An antibody Fv against the pilus protein PilP

The starting design was an antibody Fv modelled against PilP, a type IV pilus biogenesis protein from Enterobacteriaceae. No binding was measured for this account; every structure and effect is a prediction.

Target sequence: MTASLPSVSEQPTSKNRKELPIIMEINGKDKRLNAVLRMADGRQTSVTTGSQLPGTSVTVKSISLSGVTLSDGTTLTF

Starting design: VH: QVQLVQSGAEVKKPGASVKVSCKASGYNFLMRIMNWVRQAPGQGLEWMGNIFPHNGNANYNEKFKNRVTMTRDTSTSTVYMELSSLRSEDTAVYYCARTKGRLIYYWGQGTLVTVSS VL: DIVMTQSPDSLAVSLGERATINCKSSQSLLYGSEPNNFLTWYQQKPGQPPKLLIYWASTRASGVPDRFSGSGSGTDFTLTISSLQAEDVAVYYCQNGYRLPFTFGGGTKVEIK

Folding the sequences together gives this model.
């Protein structure tokens, strides 16, 4: 698995950073995919299209075998 | 059960290329990422890159980027690693290994490639 | 690239005694806060592929005996075998799973004294 980690070192300055969720696995079959996400605090959650990310107004826009797109335009990758 | 079966040992001359195959079974081939890791005799492990079987996209360790190509054949559930312009230091056992939960988890039996000058 | 440094290179331990292997990374492997350390340990016996032992620095993989434990955080990690058994003779590797390229320590060969 390649991890496109939400790392501050590949992002703007460290001053006001956010820790994006990390994709652990994509599961499911046919068109019913879910993504297992690992949060910065170590908790894991399973999301589907339309799920709201905890503590935000951001929702999951789509899930594919390549990654997860969010309603704010962010792409999470492995 | 997950199985990864690799092609047999190869002996090559410097400057040649080698293509190692890894046939996967026991899971949905398109759903999981495959890694390639090599190990020179008596030495440690070195990650070469990985491939997404569903679309064929690959990430390569920069060290090998100009010499390695990873491909797959979805009809046979097989991934391939081709290393060109071989040198004696490329003598190693080459492993395919499937990802589980961001971990390099299931390993093939390994393929010895010997490059003799 | 994250450089993984293991010590010692080799270790001879009597049956039933404790073996301790250290691993240091050139960059932190901690994502966010504890316990998210992207540090993995592998065991490799002669003629075999590596076998995953410990992930997230301290979580044992399925089927791994209780005598194996991992500890540490950030840049300093330890693998401990509390009571060495004959079948534990192997080379042990730590691995950076935080950033590409994935990198491994140089290995620690564990032998029976």
């Amino acid at each position: 698995m390649t991890a496109s980690l939400p790392s501050v070192s590949e992002q703007p300055t460290s001053k006001n950073r956010k820790e994006l969720p990390i994709i652990m696995e994509i599961n499911g079959k046919d068109k019913r995919l879910n993504a297992v996400l690992r949060m910065a605090d170590g908790r894991q959650t399973s999301v589907t299209t339309g799920s709201q990310l905890p503590g935000t107004s951001v929702t999951v826009k789509s899930i594919s075998l390549s990654g997860v797109t969010l309603s704010d335009g962010t792409t999470l990758t492995f | 059960q997950v199985q990864l079966v690799q092609s047999g040992a190869e002996v090559k001359k410097p400057g040649a290329s080698v293509k190692v195959s890894c046939k996967a079974s026991g899971y949905n081939f398109l759903m999981r990422i495959m890694n390639w890791v090599r190990q020179a005799p008596g030495q440690g492990l070195e990650w070469m890159g990985n491939i997404f079987p569903h679309n064929g996209n690959a990430n390569y360790n920069e060290k090998f980027k100009n010499r390695v190509t990873m491909t797959r054949d979805t009809s046979t559930s097989t991934v391939y690693m081709e290393l060109s312009s071989l040198r004696s230091e490329d003598t190693a056992v080459y492993y395919c290994a499937r990802t589980k939960g961001r971990l390099i988890y299931y390993w093939g039996q390994g393929t010895l490639v010997t490059v003799s000058s | 690239d994250i450089v993984m440094t293991q010590s010692p290179d080799s270790l001879a331990v009597s049956l039933g005694e404790r073996a301790t292997i250290n691993c240091k990374s050139s960059q932190s492997l901690l994502y966010g806060s504890e316990p998210n350390n992207f540090l993995t340990w592998y065991q490799q016996k002669p003629g075999q592929p590596p076998k995953l032992l410990i992930y997230w620095a301290s979580t044992r993989a399925s089927g791994v005996p209780d005598r194996f434990s991992g500890s540490g955080s950030g840049t300093d990690f330890t693998l401990t075998i509390s009571s060495l058994q004959a079948e534990d003779v192997a080379v042990y590797y730590c691995q950076n799973g935080y950033r590409l390229p994935f990198t491994f320590g140089g290995g620690t060969k564990v032998e029976i004294k």

H: marks heavy-chain residues, L: marks light-chain residues, and target residues have no prefix. Numbering runs sequentially along each chain.

The Fv lay across the target's strands and adjoining loops. H:R32 and CDR-H3 met the stretch from I22 to N27, while CDR-H2 covered L65, S66 and F78. CDR-L1 reached L20, I22 and R38 through A40. Each variant was built on the best design so far, called the template, and compared with it.

The first variant, H:N59Y/L:R99N, changed two residues with no steady target contact. Its predicted binding was far worse than the template's. H:Y59 found no partner and L:N99 only grazed V8, S9 and E10, so the contacts did not explain the loss.

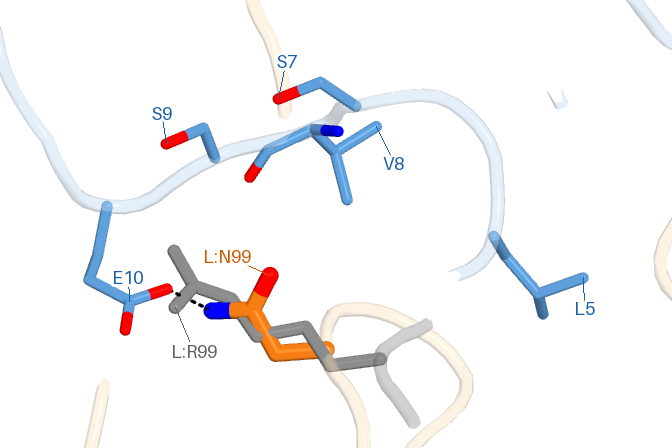
L:R99N near target V8, S9 and E10, with the old side chain gray, the new one orange and target residues blue. Only one of the repeated predictions is pictured each time, with dashes for its possible hydrogen bonds; the text goes by what most predictions agree on, which may be fewer bonds.

H:K100H/L:F102I replaced a lysine that brushed E25 and a phenylalanine that made no lasting contact. Modelled binding was greatly diminished. Neither new residue engaged the target. Losing a positive charge near acidic E25 may have mattered, as may altered support for the loops.

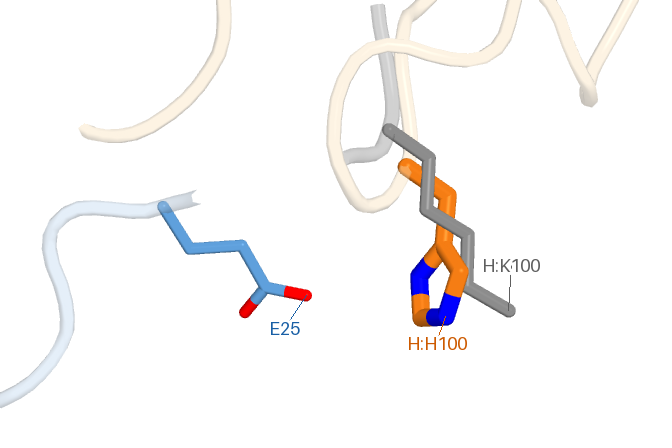
H:K100H beside target E25.

In H:F52Y/H:G101K/L:F38L/L:Y98E, the old H:F52 had rested on F78, H:G101 had made a backbone hydrogen bond to E25, L:F38 had covered I22, and L:Y98 had no steady partner. The combination seemed to hurt predicted binding. H:Y52 lay against S66 instead, H:K101 touched E25 without the backbone bond, and L:L38 scarcely reached I22. L:Y31 also lost its packing with M39 and A40. Thinner coverage of hydrophobic surface was a plausible cause.

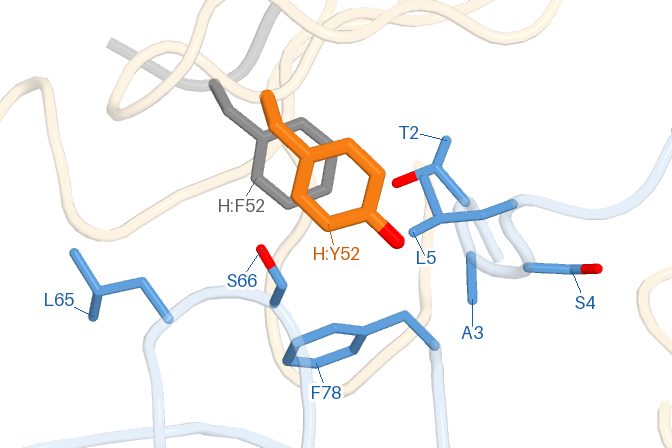
H:F52Y with target L65, S66 and F78.

H:N59A/L:N36A shortened two asparagines: H:N59 had been free of the target, while L:N36 had hydrogen-bonded to R38 and the backbone of M39 and A40. In a word, the prediction was worse. H:A59 reached L65, but L:A36 only skimmed R38, the pose shifted, and H:R32 lost its bond to I26. Alanine has no polar side chain, so the lost light-chain bonds probably contributed.

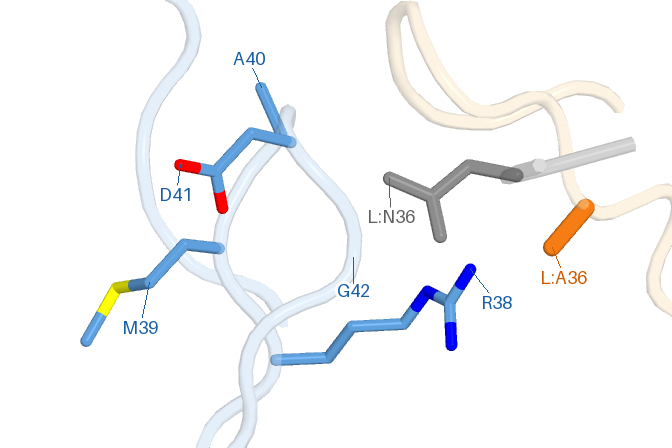
L:N36A beside target R38, M39 and A40.

Next came H:F52Y/H:K100F/L:S33Y/L:P35L. The heavy-chain residues had contacted F78 and, faintly, E25; L:S33 had hydrogen-bonded to the A40 backbone, and L:P35 had brushed R38, D41 and G42. These changes seemed to hurt computed binding badly. No reliable pose emerged, although larger side chains could plausibly have crowded CDR-L1 against the A40 turn.

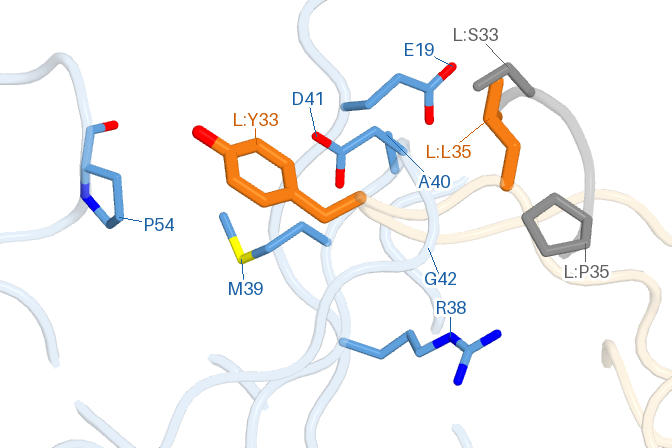
L:S33Y/L:P35L near target R38 through G42, with the variant laid onto the template's pose.

L:S33A/L:F38H altered the serine bonded to A40 and the ring resting on I22. Computationally, this variant bound much less favorably than the template, and it could not be placed with confidence. Polar histidine may have been a poor partner for I22, but the pair could not separate that from loss of the serine hydroxyl.

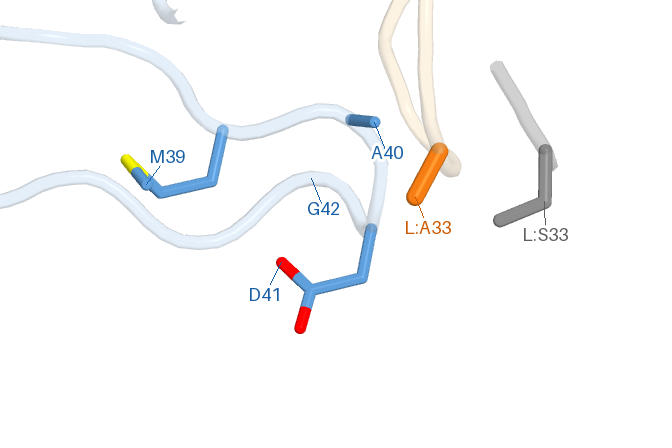
L:S33A near target A40 and D41, with the variant laid onto the template's pose.

H:F52Y/L:N36W changed the ring on F78 and the asparagine bonded to R38, M39 and A40. Binding was predicted to be weaker than the template's. H:Y52 touched S66 and F78, while L:W36 lay on R38 and G42 without the old bonds. H:H54 lost its bond to S66, and L:S33 lost one to A40. New contacts elsewhere, with E19 and I22, apparently did not make up for these polar losses.

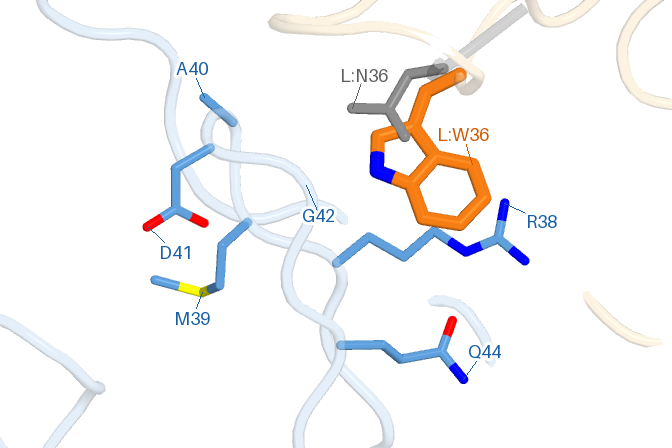
L:N36W with target R38, M39, A40 and G42.

H:R32K/H:N35K/H:F52Y/L:F102L replaced the F78-facing ring, two residues without steady contacts, and H:R32, which had formed a salt bridge with E25 and hydrogen bonds to N27 and the I26 backbone. Expected binding was diminished. The pose moved, H:K32 merely grazed L65, and H:Y52 lay on L65 and S66 while bonding to the F78 backbone. Lysine kept the charge but probably could not reproduce the spread of bonds that arginine's guanidinium offers.

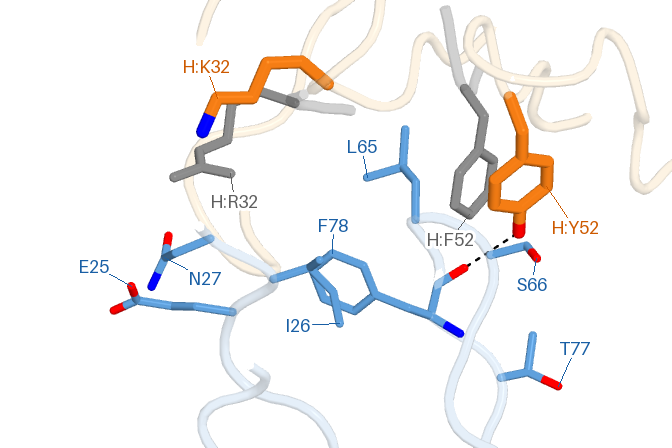
H:F52Y/H:R32K with target E25, I26, N27, L65, S66 and F78.

In H:L30I/H:T99R/H:K100V/L:Y31F, the heavy-chain residues had at most brushed L65 or E25. L:Y31 had hydrogen-bonded to the L20 backbone and nestled against I22, M39 and A40. The set appeared very harmful to predicted binding, and no dependable pose was found. Phenylalanine lacks tyrosine's hydrogen-bonding hydroxyl, one possible cause alongside the changes in CDR-H3.

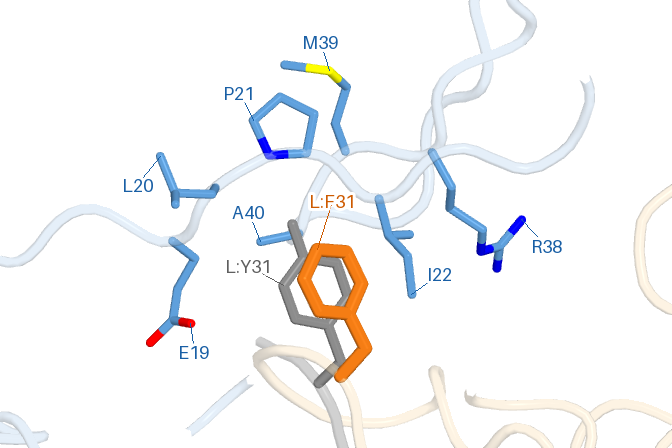
L:Y31F among target L20, I22, M39 and A40.

H:F52I/H:N59G/L:Y31N/L:F102H removed the ring on F78 and the tyrosine between L20 and A40, and changed two residues outside the contacts. The prediction could be summed up as much worse. The placement was uncertain, but asparagine seemed too short and polar to fill the tyrosine's space.

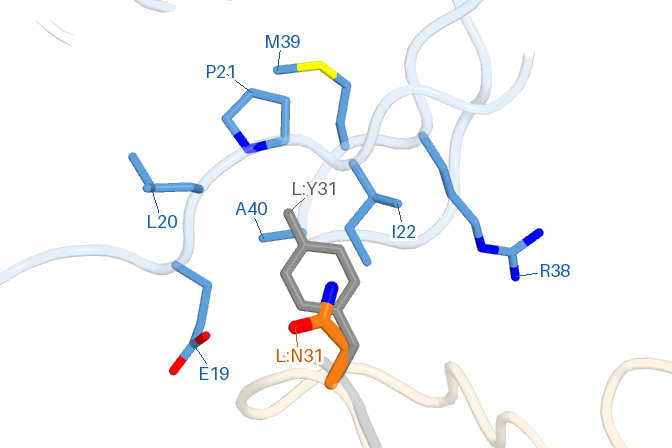
L:Y31N among target L20, I22, M39 and A40.

H:M31L/H:F52Q/L:W56Q/L:F102Y changed a methionine lying on N27 and L65, the ring on F78, a tryptophan covering M24 and R38, and the uninvolved L:F102. Together they seemed to help modelled binding, and this variant became the template. H:L31 and H:Q52 made only light contacts, and L:Y102 made no steady ones. L:Q56 hydrogen-bonded to R38, and L:N36 gained packing against it. An amide may suit that arginine better than a bulky ring, although no single change could be credited.

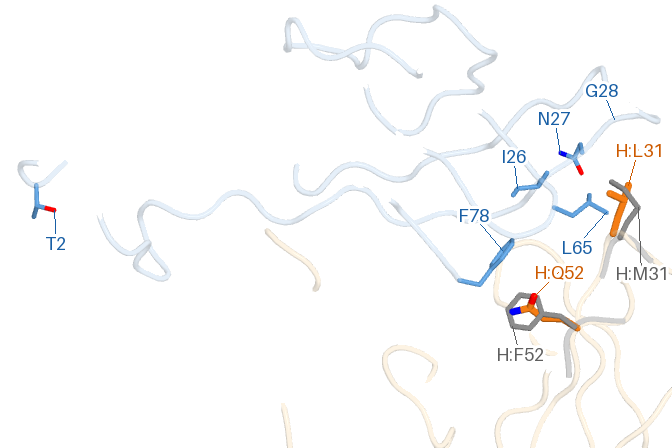
H:M31L/H:F52Q with target I26, N27, G28, L65 and F78.

On this template, H:R32L/H:Q52Y/L:Y31V/L:G32P replaced the arginine bridging to E25, the glutamine near F78, a glycine skimming E19 and A40, and L:Y31, now also bonded to the R38 and A40 backbone. In the computation it bound far less favorably. No trustworthy pose remained. Leucine and valine could not supply the old side-chain bonds, and proline may have distorted CDR-L1.

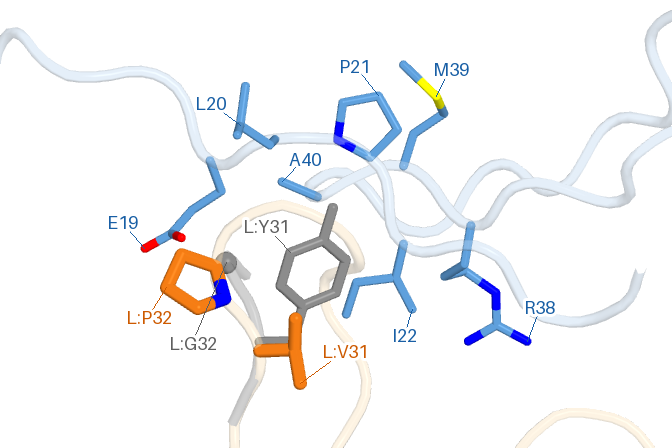
L:Y31V/L:G32P near target E19, L20, I22 and R38 through A40, with the variant laid onto the template's pose.

H:G101L/L:S33A changed the glycine whose backbone bonded to E25 and the serine bonded to A40. Predicted binding was better than the template's, and both changes were carried forward. H:L101 kept the backbone bond and added packing against E25 and V36, while L:A33 kept the backbone-to-backbone bond with A40 and touched D41. H:R102 gained a backbone bond with M24, and L:P35 settled on G42. Leucine probably covered surface that glycine had left bare. The tolerated alanine also cast suspicion on L:F38H in the earlier pair, though the template had differed.

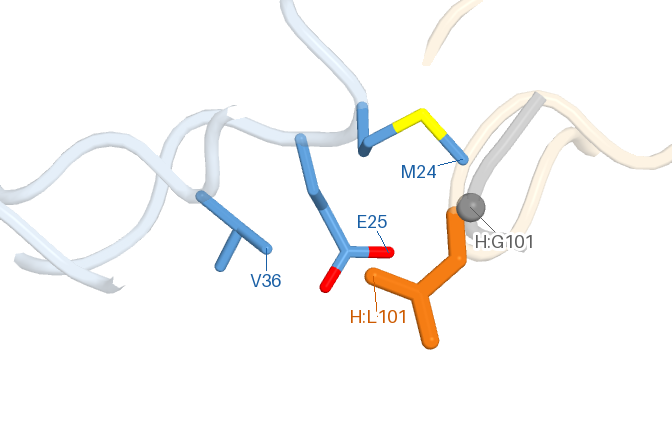
H:G101L with target M24, E25 and V36.

H:L30I/H:R32D/L:Y31F/L:P35Q altered a leucine grazing L65, the arginine paired with E25, the tyrosine bonded to the target backbone, and the proline on G42. Computed binding fell sharply, with no credible pose. Aspartate would be expected to repel E25, and the tyrosine hydroxyl was again missing.

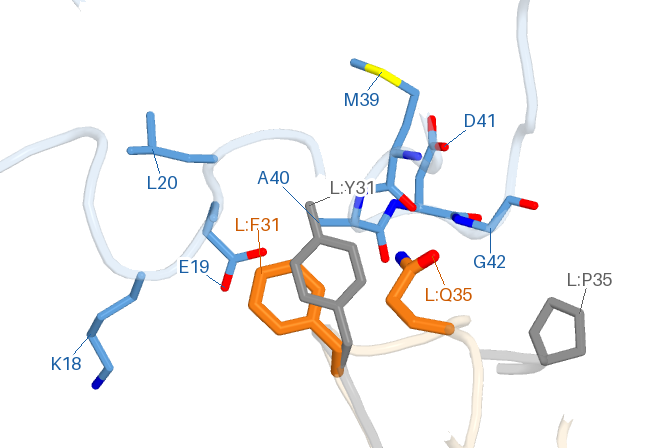
L:Y31F/L:P35Q near target E19, L20 and M39 through G42, with the variant laid onto the template's pose.

H:L31M/H:L101G restored two starting residues, replacing one leucine that lightly touched I26 through G28 and L65, and another that lay on E25 and V36. The reversal appeared to hurt predicted binding. H:M31 made firmer contact with N27, G28 and L65, whereas H:G101 retained only the backbone bond. This supported a role for the packing of H:L101, without isolating it.

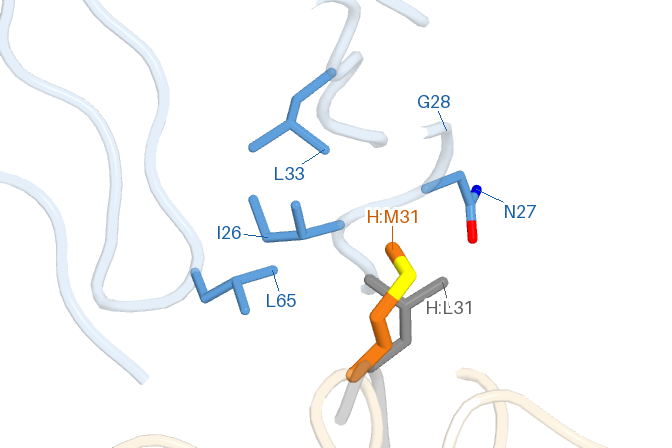
H:L31M with target N27, G28 and L65.

H:K100N/H:L101V/H:R102K/L:Y31A changed the lysine near E25, the leucine on V36, the arginine lying across I22 and M24, and the tyrosine between the E19 and A40 loops. In brief, the prediction was far worse. The pose was unresolved, plausibly because smaller side chains stripped contact from both chains at once.

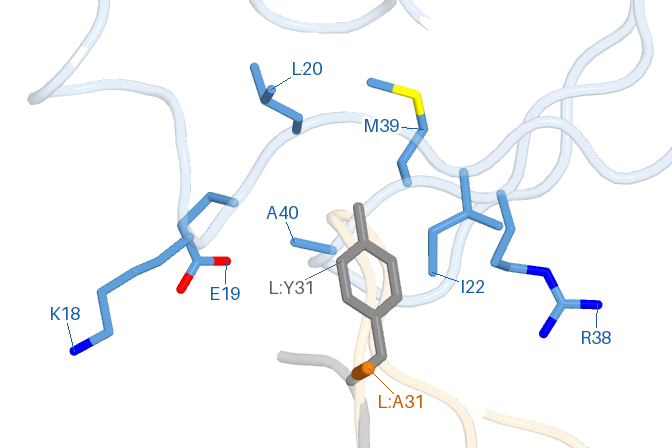
L:Y31A near target E19, L20, I22 and R38 through A40, with the variant laid onto the template's pose.

The best design overall carried H:M31L/H:F52Q/H:G101L/L:S33A/L:W56Q/L:F102Y. It was predicted to bind far better than the start, with a confidently modelled interface.

Final design: VH: QVQLVQSGAEVKKPGASVKVSCKASGYNFLLRIMNWVRQAPGQGLEWMGNIQPHNGNANYNEKFKNRVTMTRDTSTSTVYMELSSLRSEDTAVYYCARTKLRLIYYWGQGTLVTVSS VL: DIVMTQSPDSLAVSLGERATINCKSSQSLLYGAEPNNFLTWYQQKPGQPPKLLIYQASTRASGVPDRFSGSGSGTDFTLTISSLQAEDVAVYYCQNGYRLPYTFGGGTKVEIK

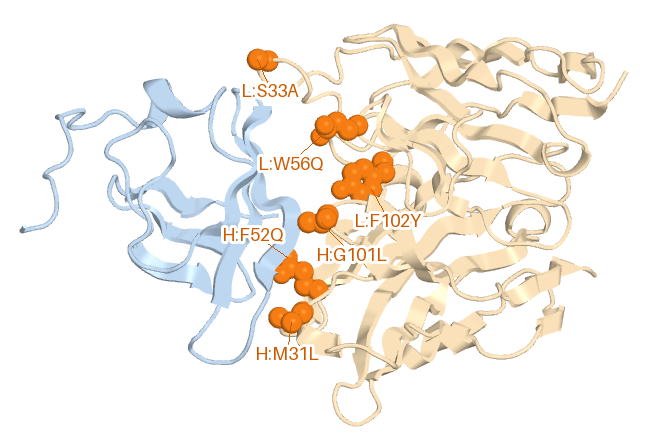
The final complex, with the target pale blue, the binder pale orange and side chains that differ from the start as orange spheres.

The predictions favored a binder that combined hydrogen bonds to PilP's backbone with cover for its hydrophobic side chains. On the heavy chain, that meant arginine at H:32 for E25, I26 and N27, leucine at H:101 over E25 and V36, and H:R102 along I22 and M24. H:I33 covered F78, while H:H54 and H:N55 supplied polar partners for S66. On the light chain, they favored tyrosine at L:31 for both ring packing and backbone bonds, phenylalanine at L:38 over I22 and M24, compact residues at L:33 and L:35 beside the A40 turn, and amides at L:36 and L:56 facing R38.

Every variant that replaced L:Y31, H:R32, H:K100, L:N36, L:P35 or L:F38, or put tyrosine at H:52, was predicted to bind worse. All those changes came with others, so the warnings are inferences, but the predictions favored avoiding them, especially removal of the L:31 tyrosine or the H:32 arginine.